Biochemist: What is the target, and where does the binder sit on it?

Structural biologist: It is an OsmC family protein from Gammaproteobacteria. The site combines an exposed strand edge, the loop leading into it and a neighbouring helical face. A 94-residue minibinder pairs its first strand with that edge and lays a helix against the face.

Biochemist: Here is the target sequence: MSIKVKWGGGCRFNVTTAGGFSFNVDSTGTQAPCPTEVLLSALGSCSATDVVLMLQEQGFQVESLENSITFVLTDSEPRLYQSANLHFVAEGSGFTSDDVLSAA

And here is the starting binder: GHRRHLEMDRNIIYRMENGREVIRVRVRSLNTGIVVVARAVIDDRGRISVRIVEAPEPRSARDRRLIRQFKRLARRAAQLFGQAQVIQREAAAQ

Here is the predicted structure of the unmutated complex.
């Protein structure tokens, strides 16, 4: 599988994923998300998927979910991820038993 | 079905511990107060090993299933954040 990253001038790039979907990245963050935020967004999306699947496994019907991500970079180069917090709020209904955490 | 609300935090901290790069992930359920902590160590080749370093004793079959799920979430986040850190370091070094 392959991903294509095409330079679009300046610090801008168009990414085409292996599935044929595309999005823009801008290393300055002024016209599209920067790589640092894109990477965290991917982490957040994977983490949210894990939570959705866990809830569905327990019989929970997810109606809404939001994952709010905050992060801090180190003060000096290299600017590494010093910390992050992923705050999840989900709303929905349980319907297989009186306990959402009971196995279906 | 009854309307339900789930709220949880995953707090991720990178630090040096005894000369090693470490990611600590604390998963906390705001609904139940259950806390699980995973610790990832990044070696000099960028490989990541993860273990659970804190988890409560289950008091019921329900608690056991929830704690197991939180352990999975903690390990997964520690692995993902560790991989992101390796990528970020290598990108910055170029």
């Amino acid at each position: 599988m392959s991903i294509k990253v095409k330079w679009g001038g300046g610090c801008r790039f168009n990414v085409t994923t292996a599935g044929g979907f595309s999005f823009n990245v801008d290393s300055t963050g002024t016209q599209a998300p920067c790589p640092t935020e894109v990477l965290l967004s991917a982490l957040g999306s994977c983490s949210a998927t894990d939570v959705v699947l866990m809830l569905q496994e327990q019989g929970f019907q997810v109606e809404s979910l939001e994952n709010s991500i905050t992060f801090v970079l180190t003060d000096s180069e290299p600017r590494l991820y010093q910390s992050a917090n992923l705050h999840f709020v989900a709303e929905g209904s349980g319907f297989t038993s009186d306990d959402v955490l009971s196995a279906a | 079905g009854h309307r339900r609300h789930l709220e949880m935090d995953r707090n991720i901290i990178y630090r040096m511990e005894n000369g090693r790069e470490v990611i600590r992930v604390r998963v906390r359920s705001l609904n139940t107060g259950i806390v699980v902590v995973a610790r990832a160590v990044i070696d000099d080749r960028g490989r990541i090993s993860v273990r659970i370093v804190e988890a409560p004793e289950p008091r019921s079959a329900r608690d056991r299933r929830l704690i197991r799920q939180f352990k999975r979430l903690a390990r997964r986040a520690a692995q993902l954040f560790g991989q992101a850190q390796v990528i970020q370091r290598e990108a910055a070094a170029q």

What kind of evidence do we have?

Structural biologist: All structures and outcomes here are computed predictions, with no measurement behind them.

Biochemist: Take Asp9Ser + Tyr14Asn, in the binder's strand. Asp9 hydrogen-bonds to target Asn85 and His87, while Tyr14 rests against target Leu80 and Gln82. What happens?

Structural biologist: Predicted affinity falls. Ser9 hardly reaches the target. Asn14 keeps the backbone pairing with target Gln82 and bonds to the backbone of target Tyr81, but leaves Leu80. Either shortened side chain could be responsible.

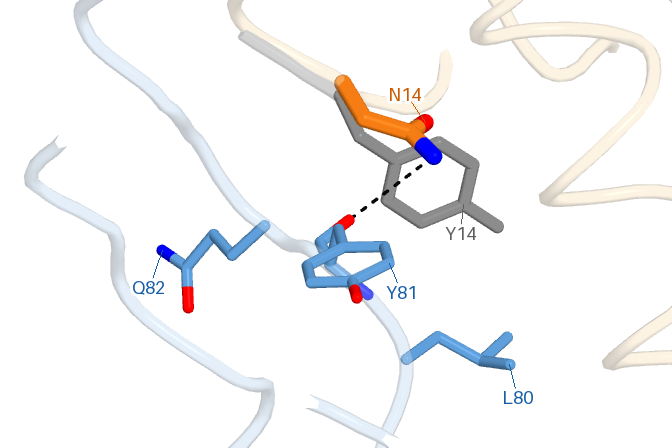
Tyr14Asn beside target Leu80, Tyr81 and Gln82, with the old side chain gray, the new one orange and target residues blue. In every panel, a dashed line is a polar contact in that particular model; the text goes by what most predictions agree on, which may be fewer bonds.

Biochemist: Back on the starting design, what about His2Ser? That loop histidine makes a backbone hydrogen bond with target Gly94.

Structural biologist: Predicted affinity holds steady. Ser2 only grazes the target, so that peripheral bond seems dispensable. Replacements that make no difference are not kept.

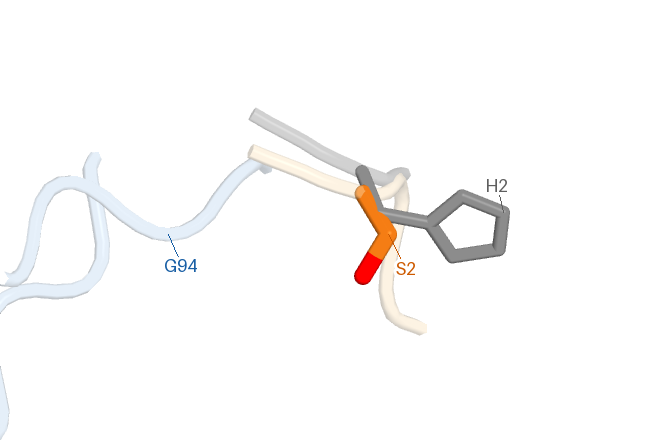
His2Ser near target Gly94.

Biochemist: In the binder's helix, Arg76 lies against target Asp50 in a salt bridge. How does Arg76Asn fare?

Structural biologist: There is little change in predicted affinity. Asn76 hydrogen-bonds to the same aspartate, suggesting that a neutral partner suffices.

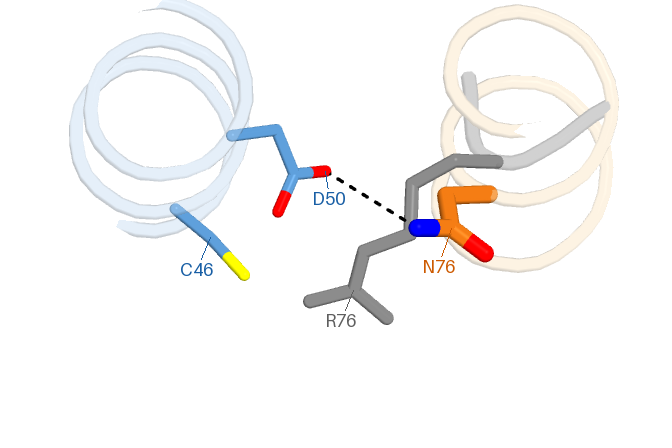
Arg76Asn with target Cys46 and Asp50.

Biochemist: Consider Leu6Met + Gln88Arg. In the strand, Leu6 touches target Leu55. In the helix, Gln88 meets target Leu80 and Tyr81 and hydrogen-bonds to Thr36 and the Arg79 backbone.

Structural biologist: Predicted affinity rises sharply, making this the best design so far. Met6 keeps the leucine's contacts and adds packing against target Ala90. Arg88 preserves the glutamine's bonds and also presses against target Thr36. Both longer side chains may fill their spaces better, though I cannot divide the credit.

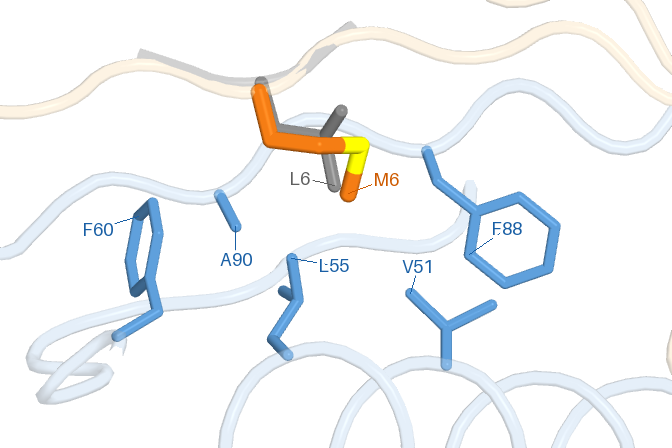
Leu6Met among target Val51, Leu55, Phe60, Phe88 and Ala90.

Biochemist: With both carried forward, what does Ile13Tyr + Phe81Asn do? The strand's Ile13 scarcely meets the target, while the helix's Phe81 sits against target Leu43 and Tyr81.

Structural biologist: This variant's predicted affinity falls. Tyr13 gains contact with target Ser83, but Asn81 only brushes target Leu43. Removing an aromatic ring from a hydrophobic patch is a plausible cause, although the tyrosine may contribute.

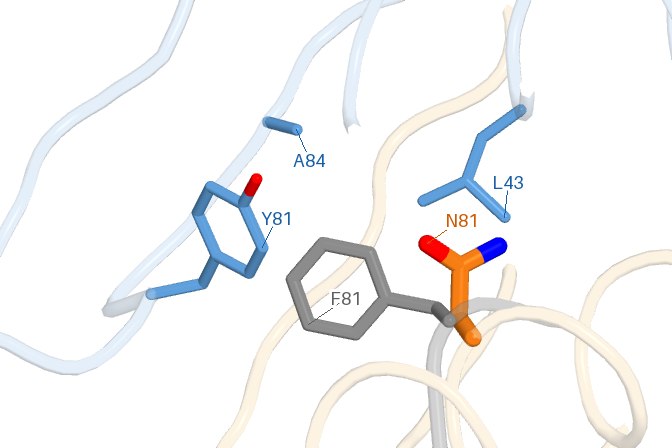
Phe81Asn with target Leu43, Tyr81 and Ala84.

Biochemist: And Arg72Asn + Arg76Tyr? These helix arginines form salt bridges with target Glu57 and Asp50, respectively.

Structural biologist: Predicted affinity stays about level. Asn72 has no lasting contact, and Tyr76 lies against target Cys46 and Asp50. Neither bridge appears essential, though the ring's packing may offset a loss.

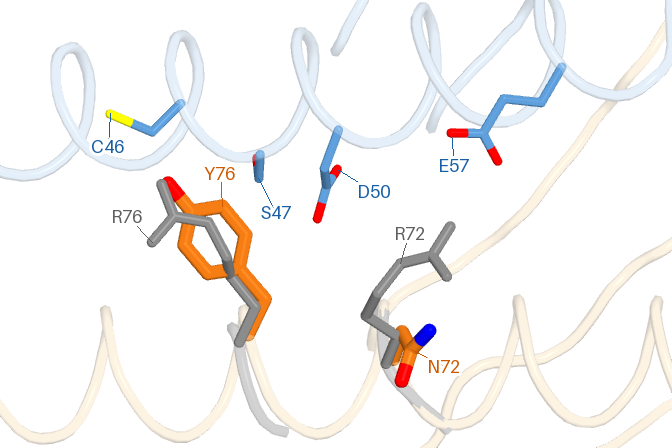
Arg72Asn + Arg76Tyr with target Cys46, Ser47, Asp50 and Glu57.

Biochemist: Further along the helix, Gln85 touches target Tyr81 and hydrogen-bonds to its backbone. What comes of Gln85Arg?

Structural biologist: A steep fall in predicted affinity. Arg85 keeps that bond but shifts its packing to target Leu80, and binder Phe81 loses contact with target Tyr81. Perhaps a bulky cation beside binder Arg88 and Arg89 unsettles the fit around the target loop.

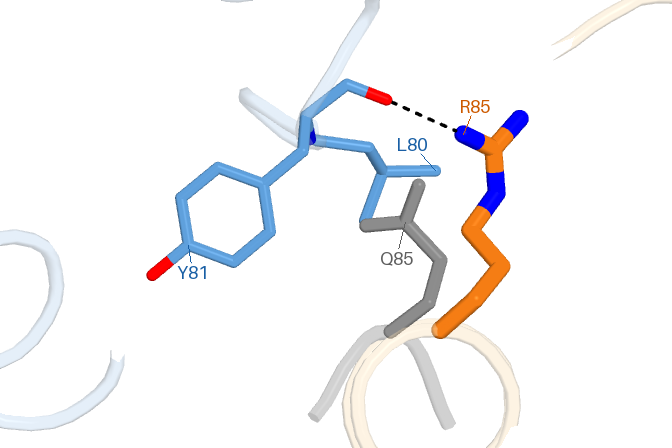
Gln85Arg beside target Leu80 and Tyr81.

Biochemist: What if that same glutamine is replaced through Gln85Thr?

Structural biologist: Predicted affinity is essentially unchanged. Thr85 touches target Leu80 and lacks the hydrogen bond. Binder Phe81 loses target Tyr81 here too, so that loss alone cannot explain the arginine's effect. Its size or charge is the likelier problem.

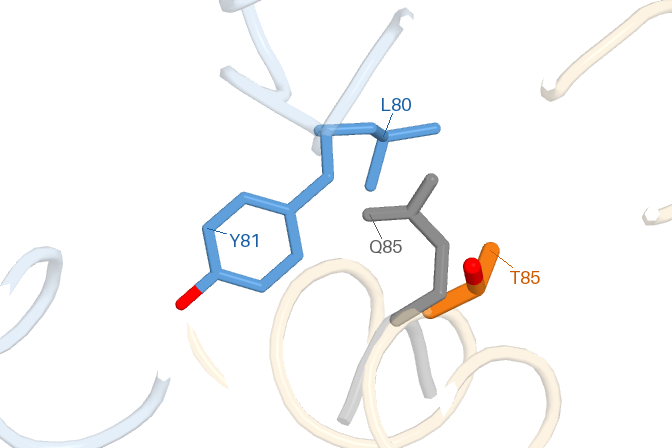
Gln85Thr beside target Leu80 and Tyr81.

Biochemist: How about Gln69Val + Arg89Tyr, both in the helix? Gln69 lies on target Met54 and hydrogen-bonds to Glu57 and Gln58, while Arg89 touches target Leu80.

Structural biologist: Predicted affinity falls a long way. Val69 retains only the methionine contact. Tyr89 meets target Pro78 and Leu80, while binder Arg88 loses its packing against that leucine. Branched valine may suit the helix poorly, or the tyrosine may crowd the loop; this pair cannot distinguish them.

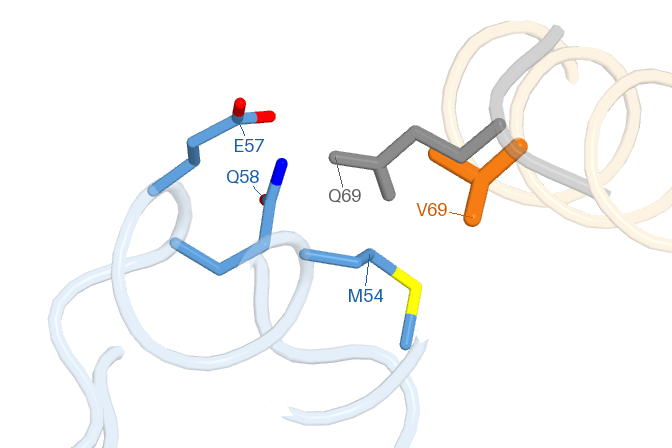
Gln69Val with target Met54, Glu57 and Gln58.

Biochemist: Now Phe81Tyr + Arg88Glu. The phenylalanine contacts target Leu43 and Tyr81, and the arginine engages target Thr36 and the loop from Arg79 to Tyr81.

Structural biologist: The fall in predicted affinity is large. The new tyrosine keeps target Leu43 and hydrogen-bonds to Ser47. Glu88 gives up the arginine's contacts and touches only target Leu39. A carboxylate cannot donate a hydrogen bond to a backbone carbonyl, which probably matters, but burying the tyrosine hydroxyl could also cost something.

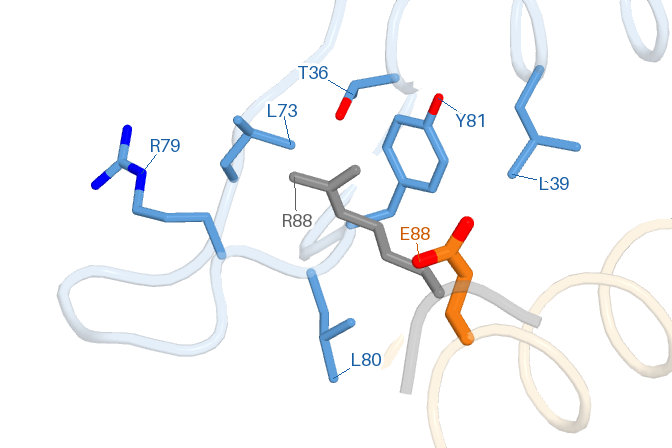
Arg88Glu with target Thr36, Leu39, Arg79, Leu80 and Tyr81.

Biochemist: In the strand, Glu7 lies across target His87 and Val89, hydrogen-bonding to the histidine. What does Glu7Asp do?

Structural biologist: Predicted affinity falls. Asp7 keeps the hydrogen bond but loses the packing, and binder His5 and Asp9 lose bonds to target Glu91 and His87. Glutamate's extra methylene probably provides the reach to cover the neighbouring strand.

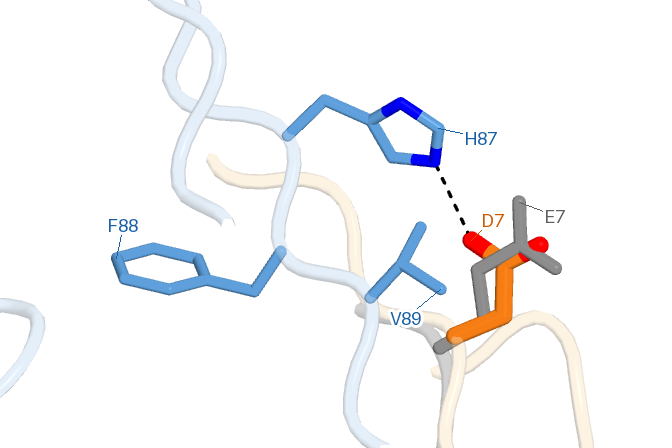
Glu7Asp opposite target His87, Phe88 and Val89.

Biochemist: And Tyr14Trp + Gln69Met? The tyrosine covers target Leu80 and Gln82, and the glutamine contacts target Met54, Glu57 and Gln58.

Structural biologist: Predicted affinity hardly moves. Trp14 covers the same residues, consistent with another aromatic ring serving there. Met69 touches target Met54 and Val100 without the glutamine's hydrogen bonds, so those look replaceable.

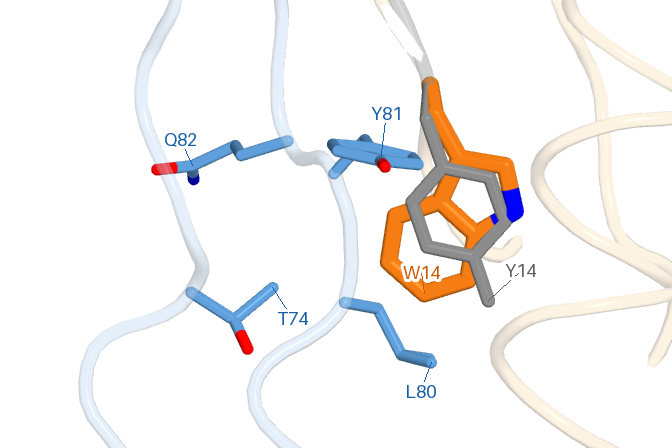
Tyr14Trp with target Thr74, Leu80, Tyr81 and Gln82.

Biochemist: The strand's Arg10 hydrogen-bonds to target Ser47, pairs with the Leu86 backbone and leans on Phe88. What happens with Arg10Ile?

Structural biologist: Predicted affinity rises, and this becomes the best design so far. Ile10 drops the serine bond but keeps the other contacts. Binder Met8 and Leu73 now reach target Val51, and binder Asn11 bonds to target Asn85. A branched hydrophobic residue favors strand geometry and may help its neighbours settle against this largely nonpolar surface.

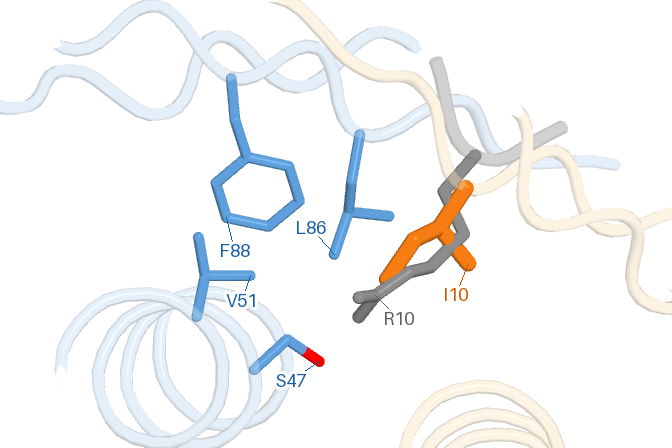
Arg10Ile among target Ser47, Val51, Leu86 and Phe88.

Biochemist: Keeping Ile10, what about Arg4His? At the start of the strand, Arg4 touches target Phe60, Ser93 and Gly94 and pairs with the Gly92 backbone.

Structural biologist: Predicted affinity is much the same. His4 retains the phenylalanine contact and the backbone pairing, which may be all this position needs.

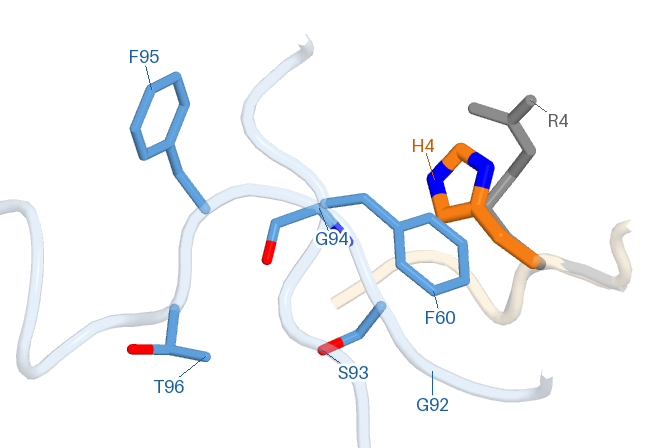
Arg4His near target Phe60, Gly92, Ser93 and Gly94.

Biochemist: Consider His5Arg + Phe70Asp. The strand's His5 touches and hydrogen-bonds to target Glu91, and the helix's Phe70 rests on target Met54.

Structural biologist: No clear shift in predicted affinity results. Arg5 moves onto target Val89, and Asp70 makes only glancing contact with the methionine. Binder Met8 now touches target Met54, which may compensate.

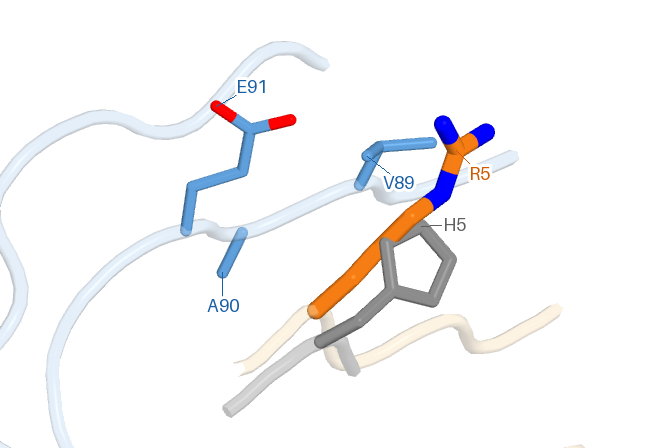
His5Arg opposite target Val89, Ala90 and Glu91.

Biochemist: What does Gln69Asn do? The glutamine still lies on target Met54 and bonds to Glu57 and Gln58.

Structural biologist: It leaves predicted affinity about where it is. Asn69 keeps target Met54 and Glu57 but loses Gln58, while binder Arg68 gains a salt bridge to that glutamate. The shorter amide seems adequate.

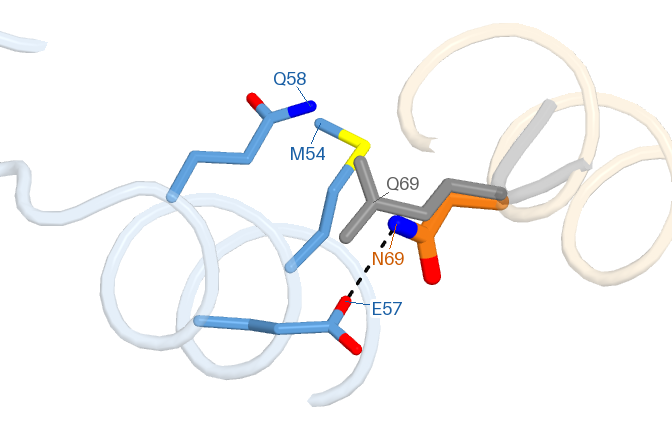
Gln69Asn with target Met54, Glu57 and Gln58.

Biochemist: Which design comes out best overall?

Structural biologist: The one carrying Leu6Met + Arg10Ile + Gln88Arg. Its predicted affinity is far above the starting design's, and its interface is modelled with confidence. Its sequence is: GHRRHMEMDINIIYRMENGREVIRVRVRSLNTGIVVVARAVIDDRGRISVRIVEAPEPRSARDRRLIRQFKRLARRAAQLFGQAQVIRREAAAQ

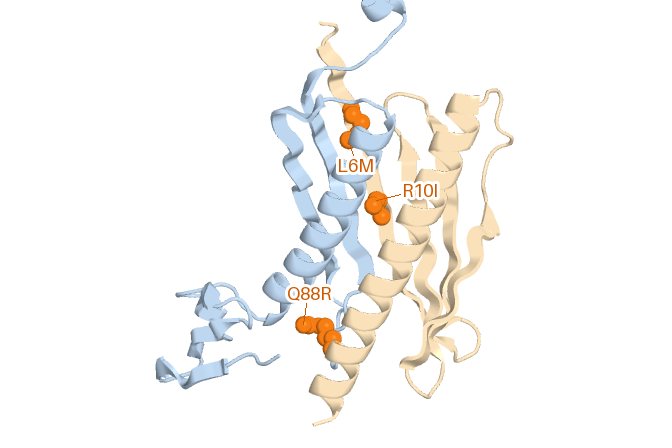
The final complex, with the target pale blue, the binder pale orange and the side chains that differ from the start as orange spheres.

Biochemist: So what does this target want from a binder?

Structural biologist: The predictions favor a strand whose backbone pairs along the target edge from Gln82 to Gly92. Hydrophobic side chains at binder positions 6, 8 and 10, here methionine, methionine and isoleucine, cover target Val51, Leu55, Phe88 and Ala90. Glutamate is preferred to aspartate at binder position 7, and an aromatic ring seems to suit 14.

On the binder's helix, they favor phenylalanine at 81 against target Leu43 and Tyr81, and arginine at 88 reaching target Thr36 and the Arg79 backbone. Those preferences, like the ones at 6 and 14, come from paired replacements. Binder positions 2, 4, 5, 70, 72 and 76 tolerate the changes tried, and 69 accepts asparagine or methionine.

The predictions argue against arginine at binder position 85, where neutral glutamine or threonine serves. They also disfavor Asp9Ser + Tyr14Asn and Ile13Tyr + Phe81Asn, and more strongly Gln69Val + Arg89Tyr and Phe81Tyr + Arg88Glu. All of these alter packing around target Leu80 and Tyr81, which appears to be the least forgiving part of the site.